User: Which surface of this SET domain-containing protein does the 81-residue minibinder cover?

Target: MILPILSVAPSPERGRGVFTTEDIATGTIVEISPVLVLDPEERAKVEQTILFDYIFEWGDDLKSACVALGYLSVYNHSYAANCIYEMDFEHELMQIRTVKPIKAGEELFINYNADPDDTKPIWFEAS

Starting binder: SIEEEKKKFEEKIREAGKEFKASEEDYKNMVEIAEKFFEKNKDSDDLKKVKRKSFNLYKLMRRFLRYGGDIKIEEFQSFIQ

The predicted pose of the binder on its target:
């Protein structure tokens, strides 16, 4: 599932990015998309290609990775991100959830350093 | 060890700089970012978490080099503050 209000467009100095055509409320799931899980052997091969810049670590053992489908790998980083990514290891899915209100025309960002177990991001206080 | 991860990371910076033909300023900034990241984490007892964060840090550096060409330290505040 990808909300039909999302679009991929040029993002200055970041290649492409994900944008919205309408306002989005906080806490909204905007995308749920499948991932392709790579075992350590396949991960090593992929890390020698352009795909290295687009894979995510998968699982809690630091050995596996995934190639994310849909728009999942297109979201750019911001330290003041308006979205988080969430992984479903059992069903091999990844989803994007807003953590701030987002206005029409704005870009959706994730924090590449986000770890729910590490720190309490300021956007968790919005409820 | 965290020292070993830092040495590996410094080697990765050199590799990315060659691959993307990074400027001298980008190399300097990548080194500075890496120094601050590993200094922040030098006393961590969770090596697994430091490795995960360093993987994401390196990925972000590569994406900037691939698309923007400029490594700006302020974009990495979430890793070094």
């Amino acid at each position: 599932m990808i909300l039909p209000i999302l679009s991929v467009a040029p993002s200055p100095e970041r290649g492409r990015g994900v944008f919205t055509t309408e306002d989005i409320a906080t806490g909204t799931i905007v995308e749920i998309s499948p991932v392709l899980v790579l075992d350590p052997e396949e991960r090593a091969k992929v890390e020698q290609t352009i795909l290295f810049d687009y894979i995510f670590e998968w699982g809690d053992d630091l050995k596996s990775a995934c190639v994310a489908l849909g728009y999942l790998s297109v979201y750019n980083h911001s330290y003041a991100a308006n979205c988080i990514y969430e992984m479903d290891f059992e069903h091999e899915l990844m989803q994007i959830r807003t953590v701030k209100p987002i206005k029409a025309g704005e870009e959706l960002f994730i924090n590449y350093n986000a770890d729910p177990d590490d720190t309490k991001p300021i956007w968790f206080e919005a409820s | 060890s965290i020292e070993e991860e830092k040495k590996k990371f410094e080697e990765k910076i050199r590799e990315a700089g060659k691959e993307f033909k990074a400027s001298e300023e980008d190399y300097k900034n990548m080194v500075e970012i890496a120094e601050k990241f590993f200094e922040k984490n030098k006393d961590s007892d969770d090596l697994k978490k430091v490795k995960r964060k360093s993987f994401n840090l390196y990925k972000l550096m590569r994406r900037f080099l691939r698309y923007g060409g400029d490594i700006k330290i302020e974009e990495f505040q979430s890793f070094i503050q």

Expert: The binder's third and fourth helices lie across the target's Phe52 to Leu62 stretch, the loops around His77 and Tyr112, and Arg14. This surface mixes aromatic rings, acidic side chains and exposed backbone. All structures and binding outcomes here come from computation, and none is measured.

User: The first round changes the binder's Arg52 to His and Leu60 to Ala. Arg52 touches target Leu62 and forms a salt bridge with Asp115, while Leu60 rests on target His77 and Tyr112. Is that a gain or a loss?

Expert: A large predicted gain, making this the current lead. His52 hydrogen-bonds to target Glu57 and nestles against Leu62 and Pro116. Ala60 keeps the leucine's partners, while binder Lys59 newly reaches target Tyr54 and binder Phe64 reaches Arg14. Smaller side chains may let the helix seat better, though neither substitution can take the credit alone.

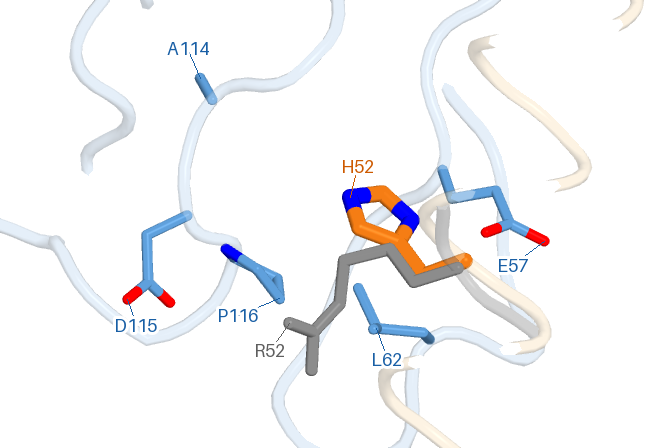
Arg52 to His near target Glu57, Leu62, Asp115 and Pro116, with the old side chain gray, the new one orange and target residues blue. Throughout, dashed lines are the polar contacts of just the one model drawn; the text follows the consensus of the predictions, so the two can differ.

User: Binder Lys48 hydrogen-bonds to the backbone of target Asp60 and touches Asp61. Is Lys48 to Leu likely to make the binder stickier?

Expert: No, predicted binding is about the same, so the lead stays. Leucine lies against target Asp61 and Leu62, perhaps making up for the lost hydrogen bond with nonpolar contact.

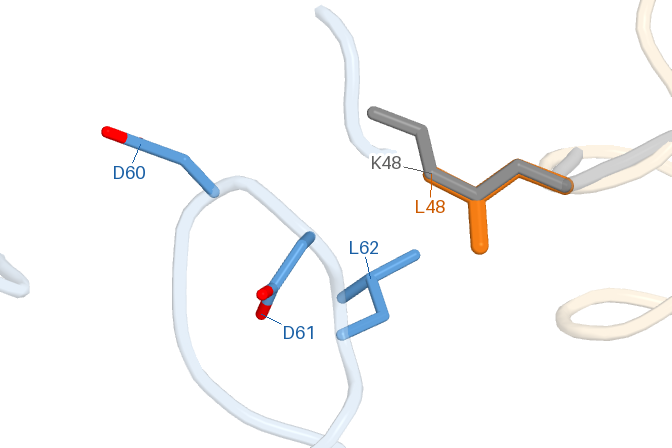
Lys48 to Leu beside target Asp60, Asp61 and Leu62.

User: Suppose Lys48 to Leu comes with Gln77 to Lys, where the glutamine only grazes target Tyr79. Stronger or weaker?

Expert: Neither; it is computed to be comparable, and is not kept. Leu48 makes the same trade. Lys77 leans on Tyr79, but binder Glu75 loses its hydrogen bond to that tyrosine's backbone, so these small shifts may cancel.

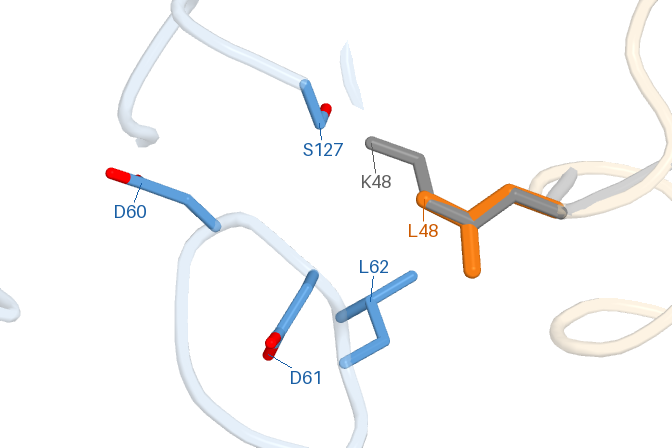
Lys48 to Leu with target Asp60, Asp61, Leu62 and Ser127.

User: Next come Lys49 to Glu and Phe64 to Lys. Lys49 forms salt bridges with target Asp115 and Asp117, and Phe64 lies against target Arg14. Does this enhance binding?

Expert: No, predicted binding falls sharply, and the pair is dropped. No reliable bound arrangement emerges, so new contacts cannot be read. Each substitution would put like charges together, which suggests repulsion, but their shares are unknown.

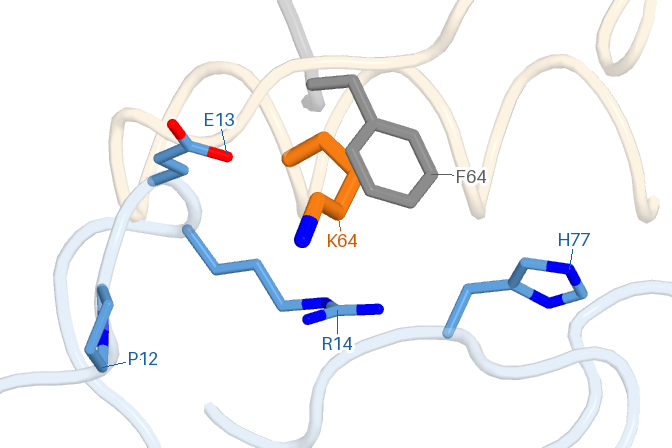
Phe64 to Lys, laid onto the earlier design's pose, near target Glu13, Arg14 and His77.

User: Now take Lys48 to Glu, at the target's Asp60 and Asp61, with Phe64 to Tyr, at its Arg14. Which binds more strongly, variant or current lead?

Expert: The lead, according to the prediction. Glu48 finds a salt bridge with target Lys63 and Tyr64 hydrogen-bonds to Arg14, but the earlier contacts at both positions go, as does binder His52's contact with Pro116. New polar bonds must pay for displacing water, and these may not cover the losses.

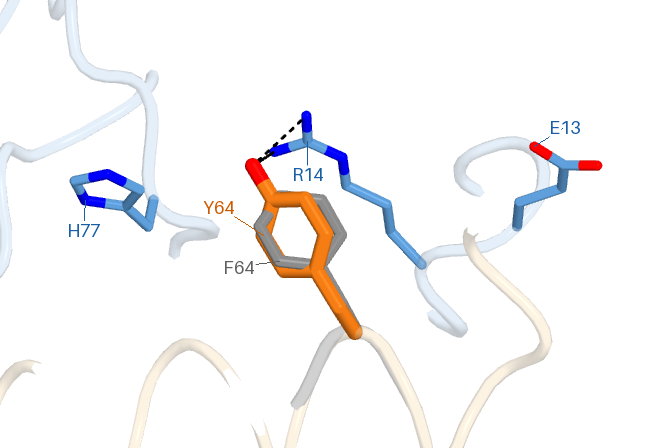
Phe64 to Tyr near target Glu13, Arg14 and His77.

User: What about Gln77 to Lys alone, at that glancing contact with target Tyr79? Gain or loss?

Expert: Seemingly a wash in the modelling, and the lead stands. Lysine again rests on the ring while binder Glu75 loses its bond to the Tyr79 backbone. Either side chain appears acceptable here.

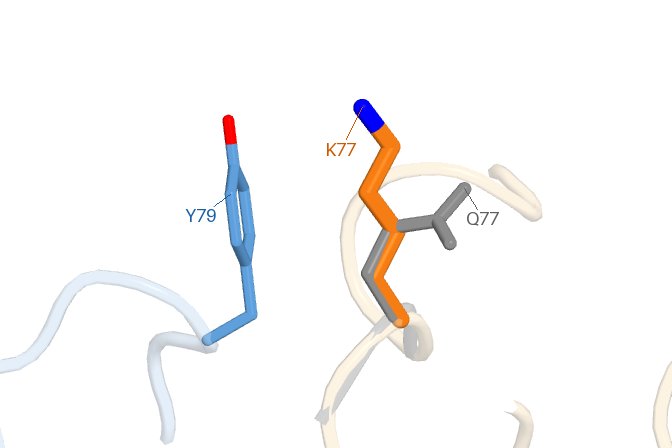
Gln77 to Lys beside target Tyr79.

User: Binder Glu75 has a salt bridge to target Arg14, hydrogen-bonds to His77 through its backbone, and both touches Tyr79 and bonds to its backbone. Would Glu75 to Pro be stickier?

Expert: No, binding is expected to be about unchanged, and glutamate stays. Proline keeps only the backbone bond to His77, and binder Ala60 slips off that histidine. The glutamate side chain seems dispensable, perhaps because exposed salt bridges often add little.

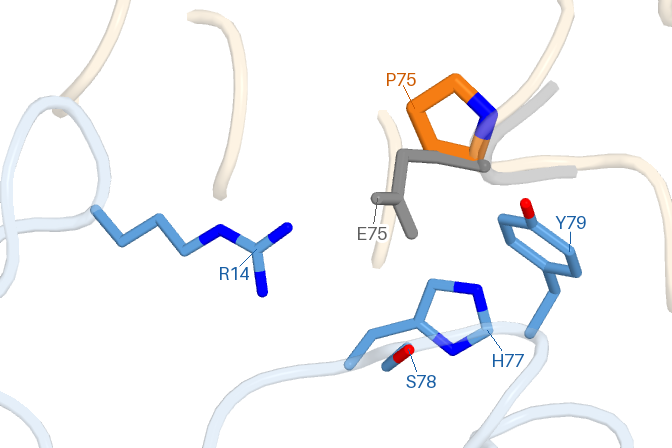
Glu75 to Pro among target Arg14, His77, Ser78 and Tyr79.

User: This round pairs Arg63 to Lys with Tyr67 to Glu. Arg63 hydrogen-bonds to target Asn76, Tyr112 and the backbones of Asp53 and Ser73. Tyr67 covers target Arg14 and Gly15 and bonds to Tyr54. Stronger or weaker?

Expert: Much weaker, as modelled, so neither is kept. Lys63 merely touches Tyr112, and Glu67 stays by Arg14 and Gly15 without bonding to Tyr54. Binder Lys59 and Arg66 also lose contacts, suggesting that the middle of the interface loosens when this hydrogen-bond network goes.

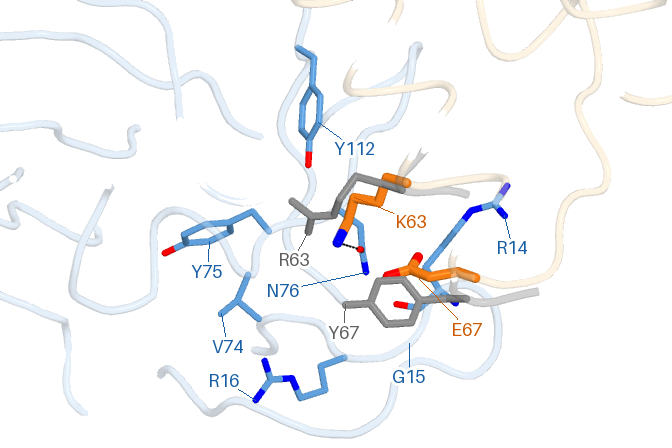
Arg63 to Lys and Tyr67 to Glu near target Arg14, Gly15, Asn76 and Tyr112.

User: Consider Arg62 to Gln with Glu75 to Asp. Arg62 lies on target Phe52 and pairs with Asp53, while Glu75 meets target Arg14, His77 and Tyr79. Does this enhance binding?

Expert: No, it reduces predicted binding, and the lead holds. Gln62 keeps Phe52 but offers Asp53 only a neutral hydrogen bond, and binder Lys59 and Arg63 pack less against that aspartate. Asp75 retains Arg14 and His77 but loses Tyr79. Since position 75 tolerates proline, the missing charge at 62 is the likelier cause.

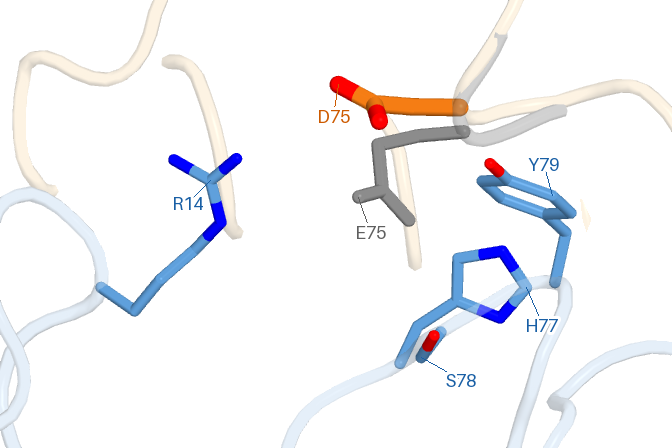
Glu75 to Asp among target Arg14, His77, Ser78 and Tyr79.

User: Binder Tyr58 sits against target Phe52. How does Tyr58 to Leu rank against the current lead?

Expert: The variant is predicted to bind more strongly and becomes the current lead, joining Leu58 to His52 and Ala60. Leucine touches the same Phe52, so the contacts do not explain the gain. It may fit the ring more comfortably, or help through its preference for helices.

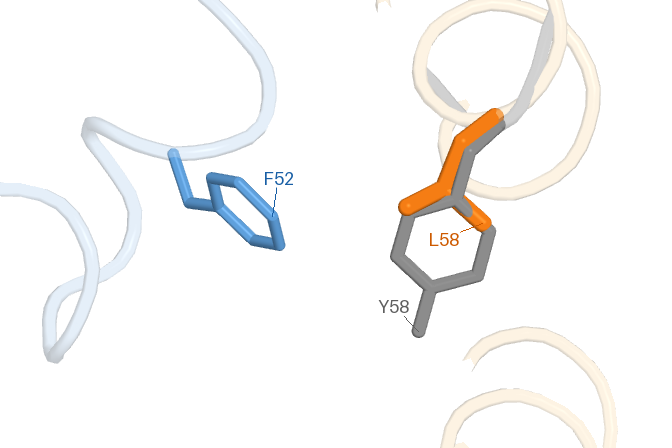
Tyr58 to Leu beside target Phe52.

User: Binder Phe55 nestles among target Phe52, Ile55 and Glu57. Is Phe55 to Gln a gain or a loss?

Expert: A large predicted loss, so phenylalanine stays. Glutamine only brushes target Arg43 and Glu57, and binder Lys49 comes away from Pro116. A flexible polar side chain probably cannot cover the greasy patch formed by Phe52 and Ile55.

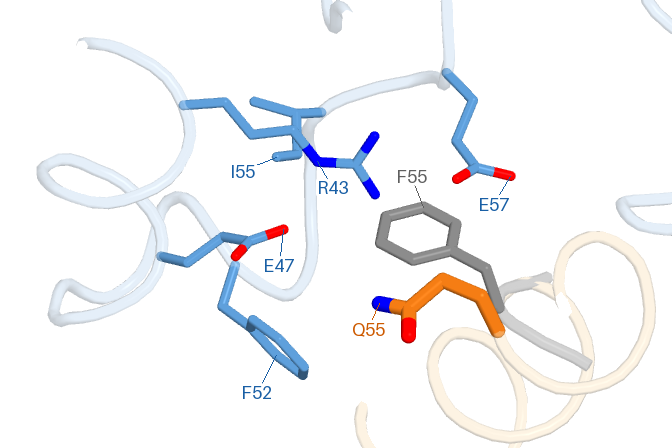
Phe55 to Gln near target Arg43, Phe52, Ile55 and Glu57.

User: Take Phe55 to Lys, on that same patch, with Lys59 to Met. Lys59 lies along target Asp53, Tyr54 and Tyr112 and hydrogen-bonds to the Ile55 backbone. Is that stickier?

Expert: No, it is expected to be far less sticky, and is set aside. Lys55 touches target Phe52 and Glu57 and bonds to the Phe52 backbone, but leaves Ile55. Met59 keeps Asp53 and Tyr112, yet loses Tyr54 and has no amino group for the backbone bond. Losing the ring at 55 could explain much of this, so methionine's share is unclear.

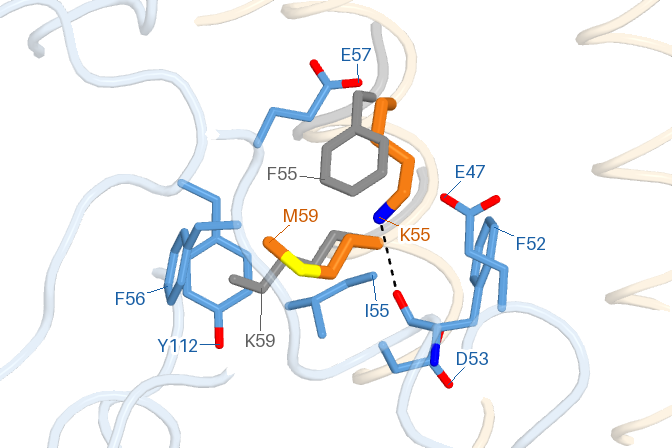
Lys59 to Met and Phe55 to Lys near target Phe52, Asp53, Ile55, Glu57 and Tyr112.

User: Next are His52 to Arg and Phe64 to Gly. His52 engages target Glu57, Leu62 and Pro116, and Phe64 leans on target Arg14. Stronger or weaker?

Expert: Far weaker in the prediction, and the lead is unchanged. Arg52 retains only Leu62, and Gly64 makes no lasting contact. Glycine also tends to destabilize helices. The result fits a useful role for His52 without isolating it.

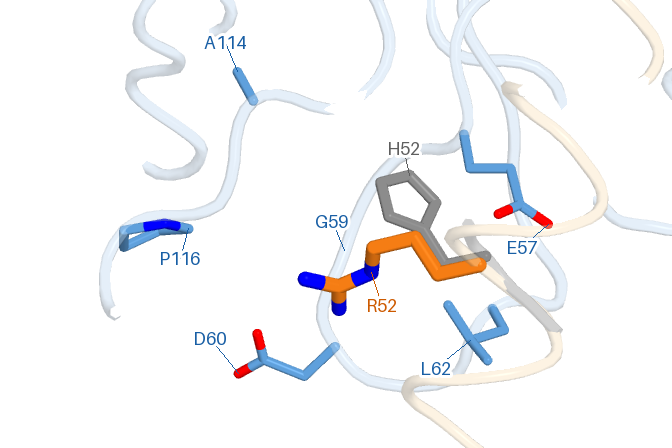
His52 to Arg near target Glu57, Leu62 and Pro116.

User: In the current lead, Arg63 hydrogen-bonds to target Asn76, Tyr112 and the backbones of Ser73 and Val74. Does Arg63 to Lys alone enhance binding?

Expert: No, computed binding drops, so arginine stays. Lysine still lies along target Asp53, Tyr54 and Tyr112 and bonds to Ser73 and Tyr112, but misses Val74 and Asn76. With charge preserved, the likely difference is arginine's broad guanidinium group, which can reach more partners at once.

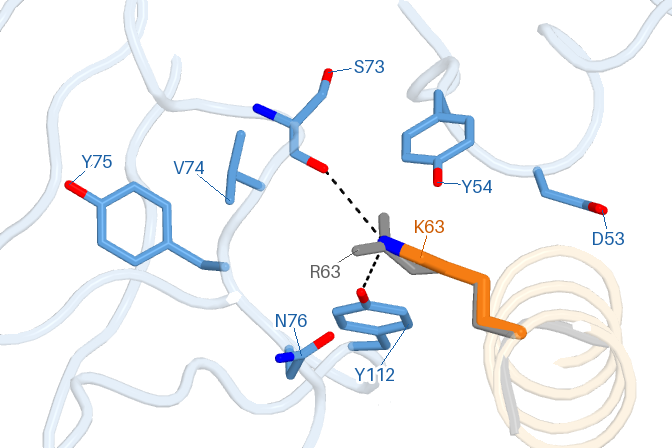
Arg63 to Lys among target Asp53, Tyr54, Ser73, Val74, Asn76 and Tyr112.

User: Gly69, in a binder loop, just skims target Glu13. How does Gly69 to Asn rank against the lead?

Expert: The lead has the stronger predicted binding and is retained. Asparagine makes fuller contact with Glu13, but binder Phe64 loses Arg14. The loop may need glycine's flexibility to position its neighbors.

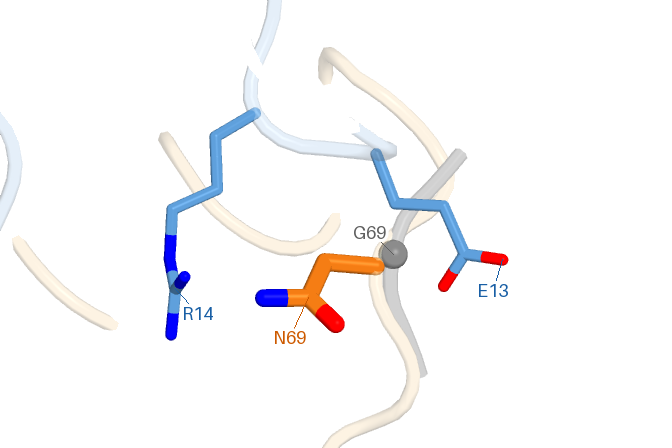
Gly69 to Asn near target Glu13 and Arg14.

User: Now Phe55 to Lys comes with Lys59 to Trp. The old ring covers target Phe52 and Ile55, and the old lysine bonds to the Ile55 backbone beside Tyr112. Gain or loss?

Expert: A heavy predicted loss, and both are discarded. The modelling finds no trustworthy placement for the binder. Removing the ring at 55 may be enough, though bulky tryptophan could also crowd the space lysine occupies.

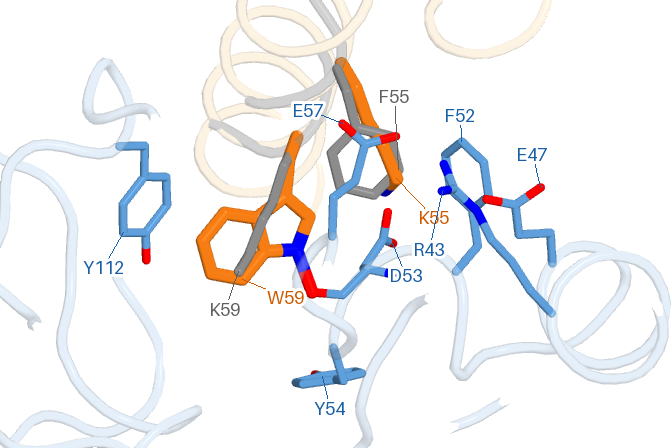
Lys59 to Trp and Phe55 to Lys near target Phe52, Asp53, Tyr54, Glu57 and Tyr112.

User: Binder Phe79 rests against target Tyr112 and Asn113. Is Phe79 to Trp likely to be stickier?

Expert: No, it is modelled as less sticky, so Phe79 remains. Tryptophan keeps both partners, reaches target His77 and hydrogen-bonds to Asn113, while binder Glu75 stops resting on Tyr79. The contacts hardly explain the drop, though the larger ring may strain the fit.

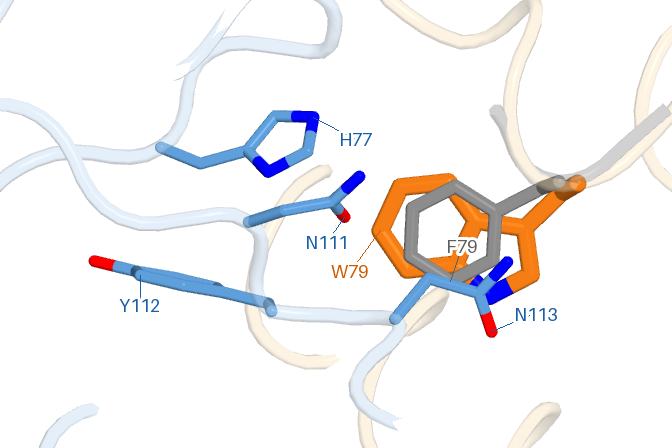
Phe79 to Trp among target His77, Asn111, Tyr112 and Asn113.

User: What of Ala60 to Leu with Phe79 to Asn? Ala60 touches target His77 and Tyr112, and Phe79 touches Tyr112 and Asn113. Stronger or weaker?

Expert: Much weaker by prediction, so neither is carried forward. Leu60 finds no new partner, and Asn79 bonds to Asn113 but abandons Tyr112. Binder Ser78 loses its hydrogen bond to target Asn111, and Arg63 trades the Val74 backbone for that of Asp53. Crowding at 60, the missing ring at 79, or both could be responsible.

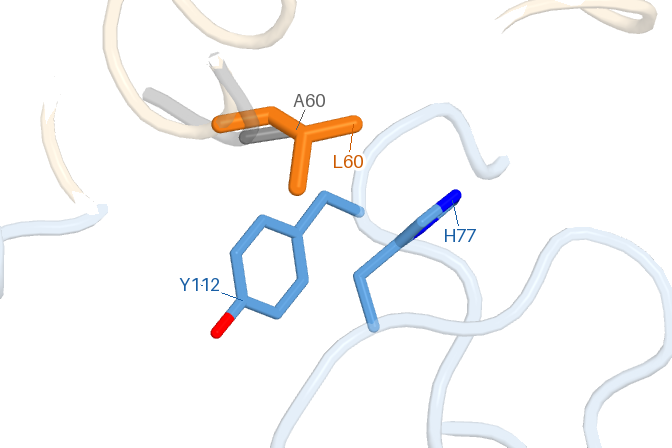
Ala60 to Leu beside target His77 and Tyr112.

User: Which design is best overall?

Expert: The one carrying Arg52 to His, Tyr58 to Leu and Leu60 to Ala. It is predicted to bind far better than the start, with a confidently modelled interface.

Final binder: SIEEEKKKFEEKIREAGKEFKASEEDYKNMVEIAEKFFEKNKDSDDLKKVKHKSFNLLKAMRRFLRYGGDIKIEEFQSFIQ

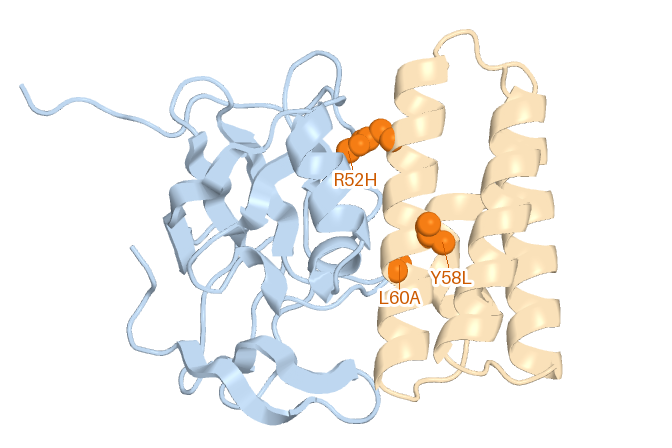
The final complex, with the target pale blue, the binder pale orange and side chains that differ from the start as orange spheres.

User: What does this target want from a binder?

Expert: The predictions favor nonpolar cover for target Phe52, from binder Phe55 and Leu58, and arginine at 63 to bond with the target's Ser73, Val74, Asn76 and Tyr112. Phenylalanine suits position 79 beside target Tyr112, and glycine suits the loop at 69.

Paired substitutions give less certain support to the binder's compact His52 and Ala60, its positive Lys49, Lys59 and Arg62 facing acidic parts of the target, and its Phe64 and Tyr67 rings by target Arg14. Binder positions 48, 75 and 77 tolerate some change.

The predictions argue against polar side chains at 55, lysine at 63, tryptophan or probably asparagine at 79, and bringing like charges together. An added contact is no assurance of better predicted binding, especially when it disturbs those already in place.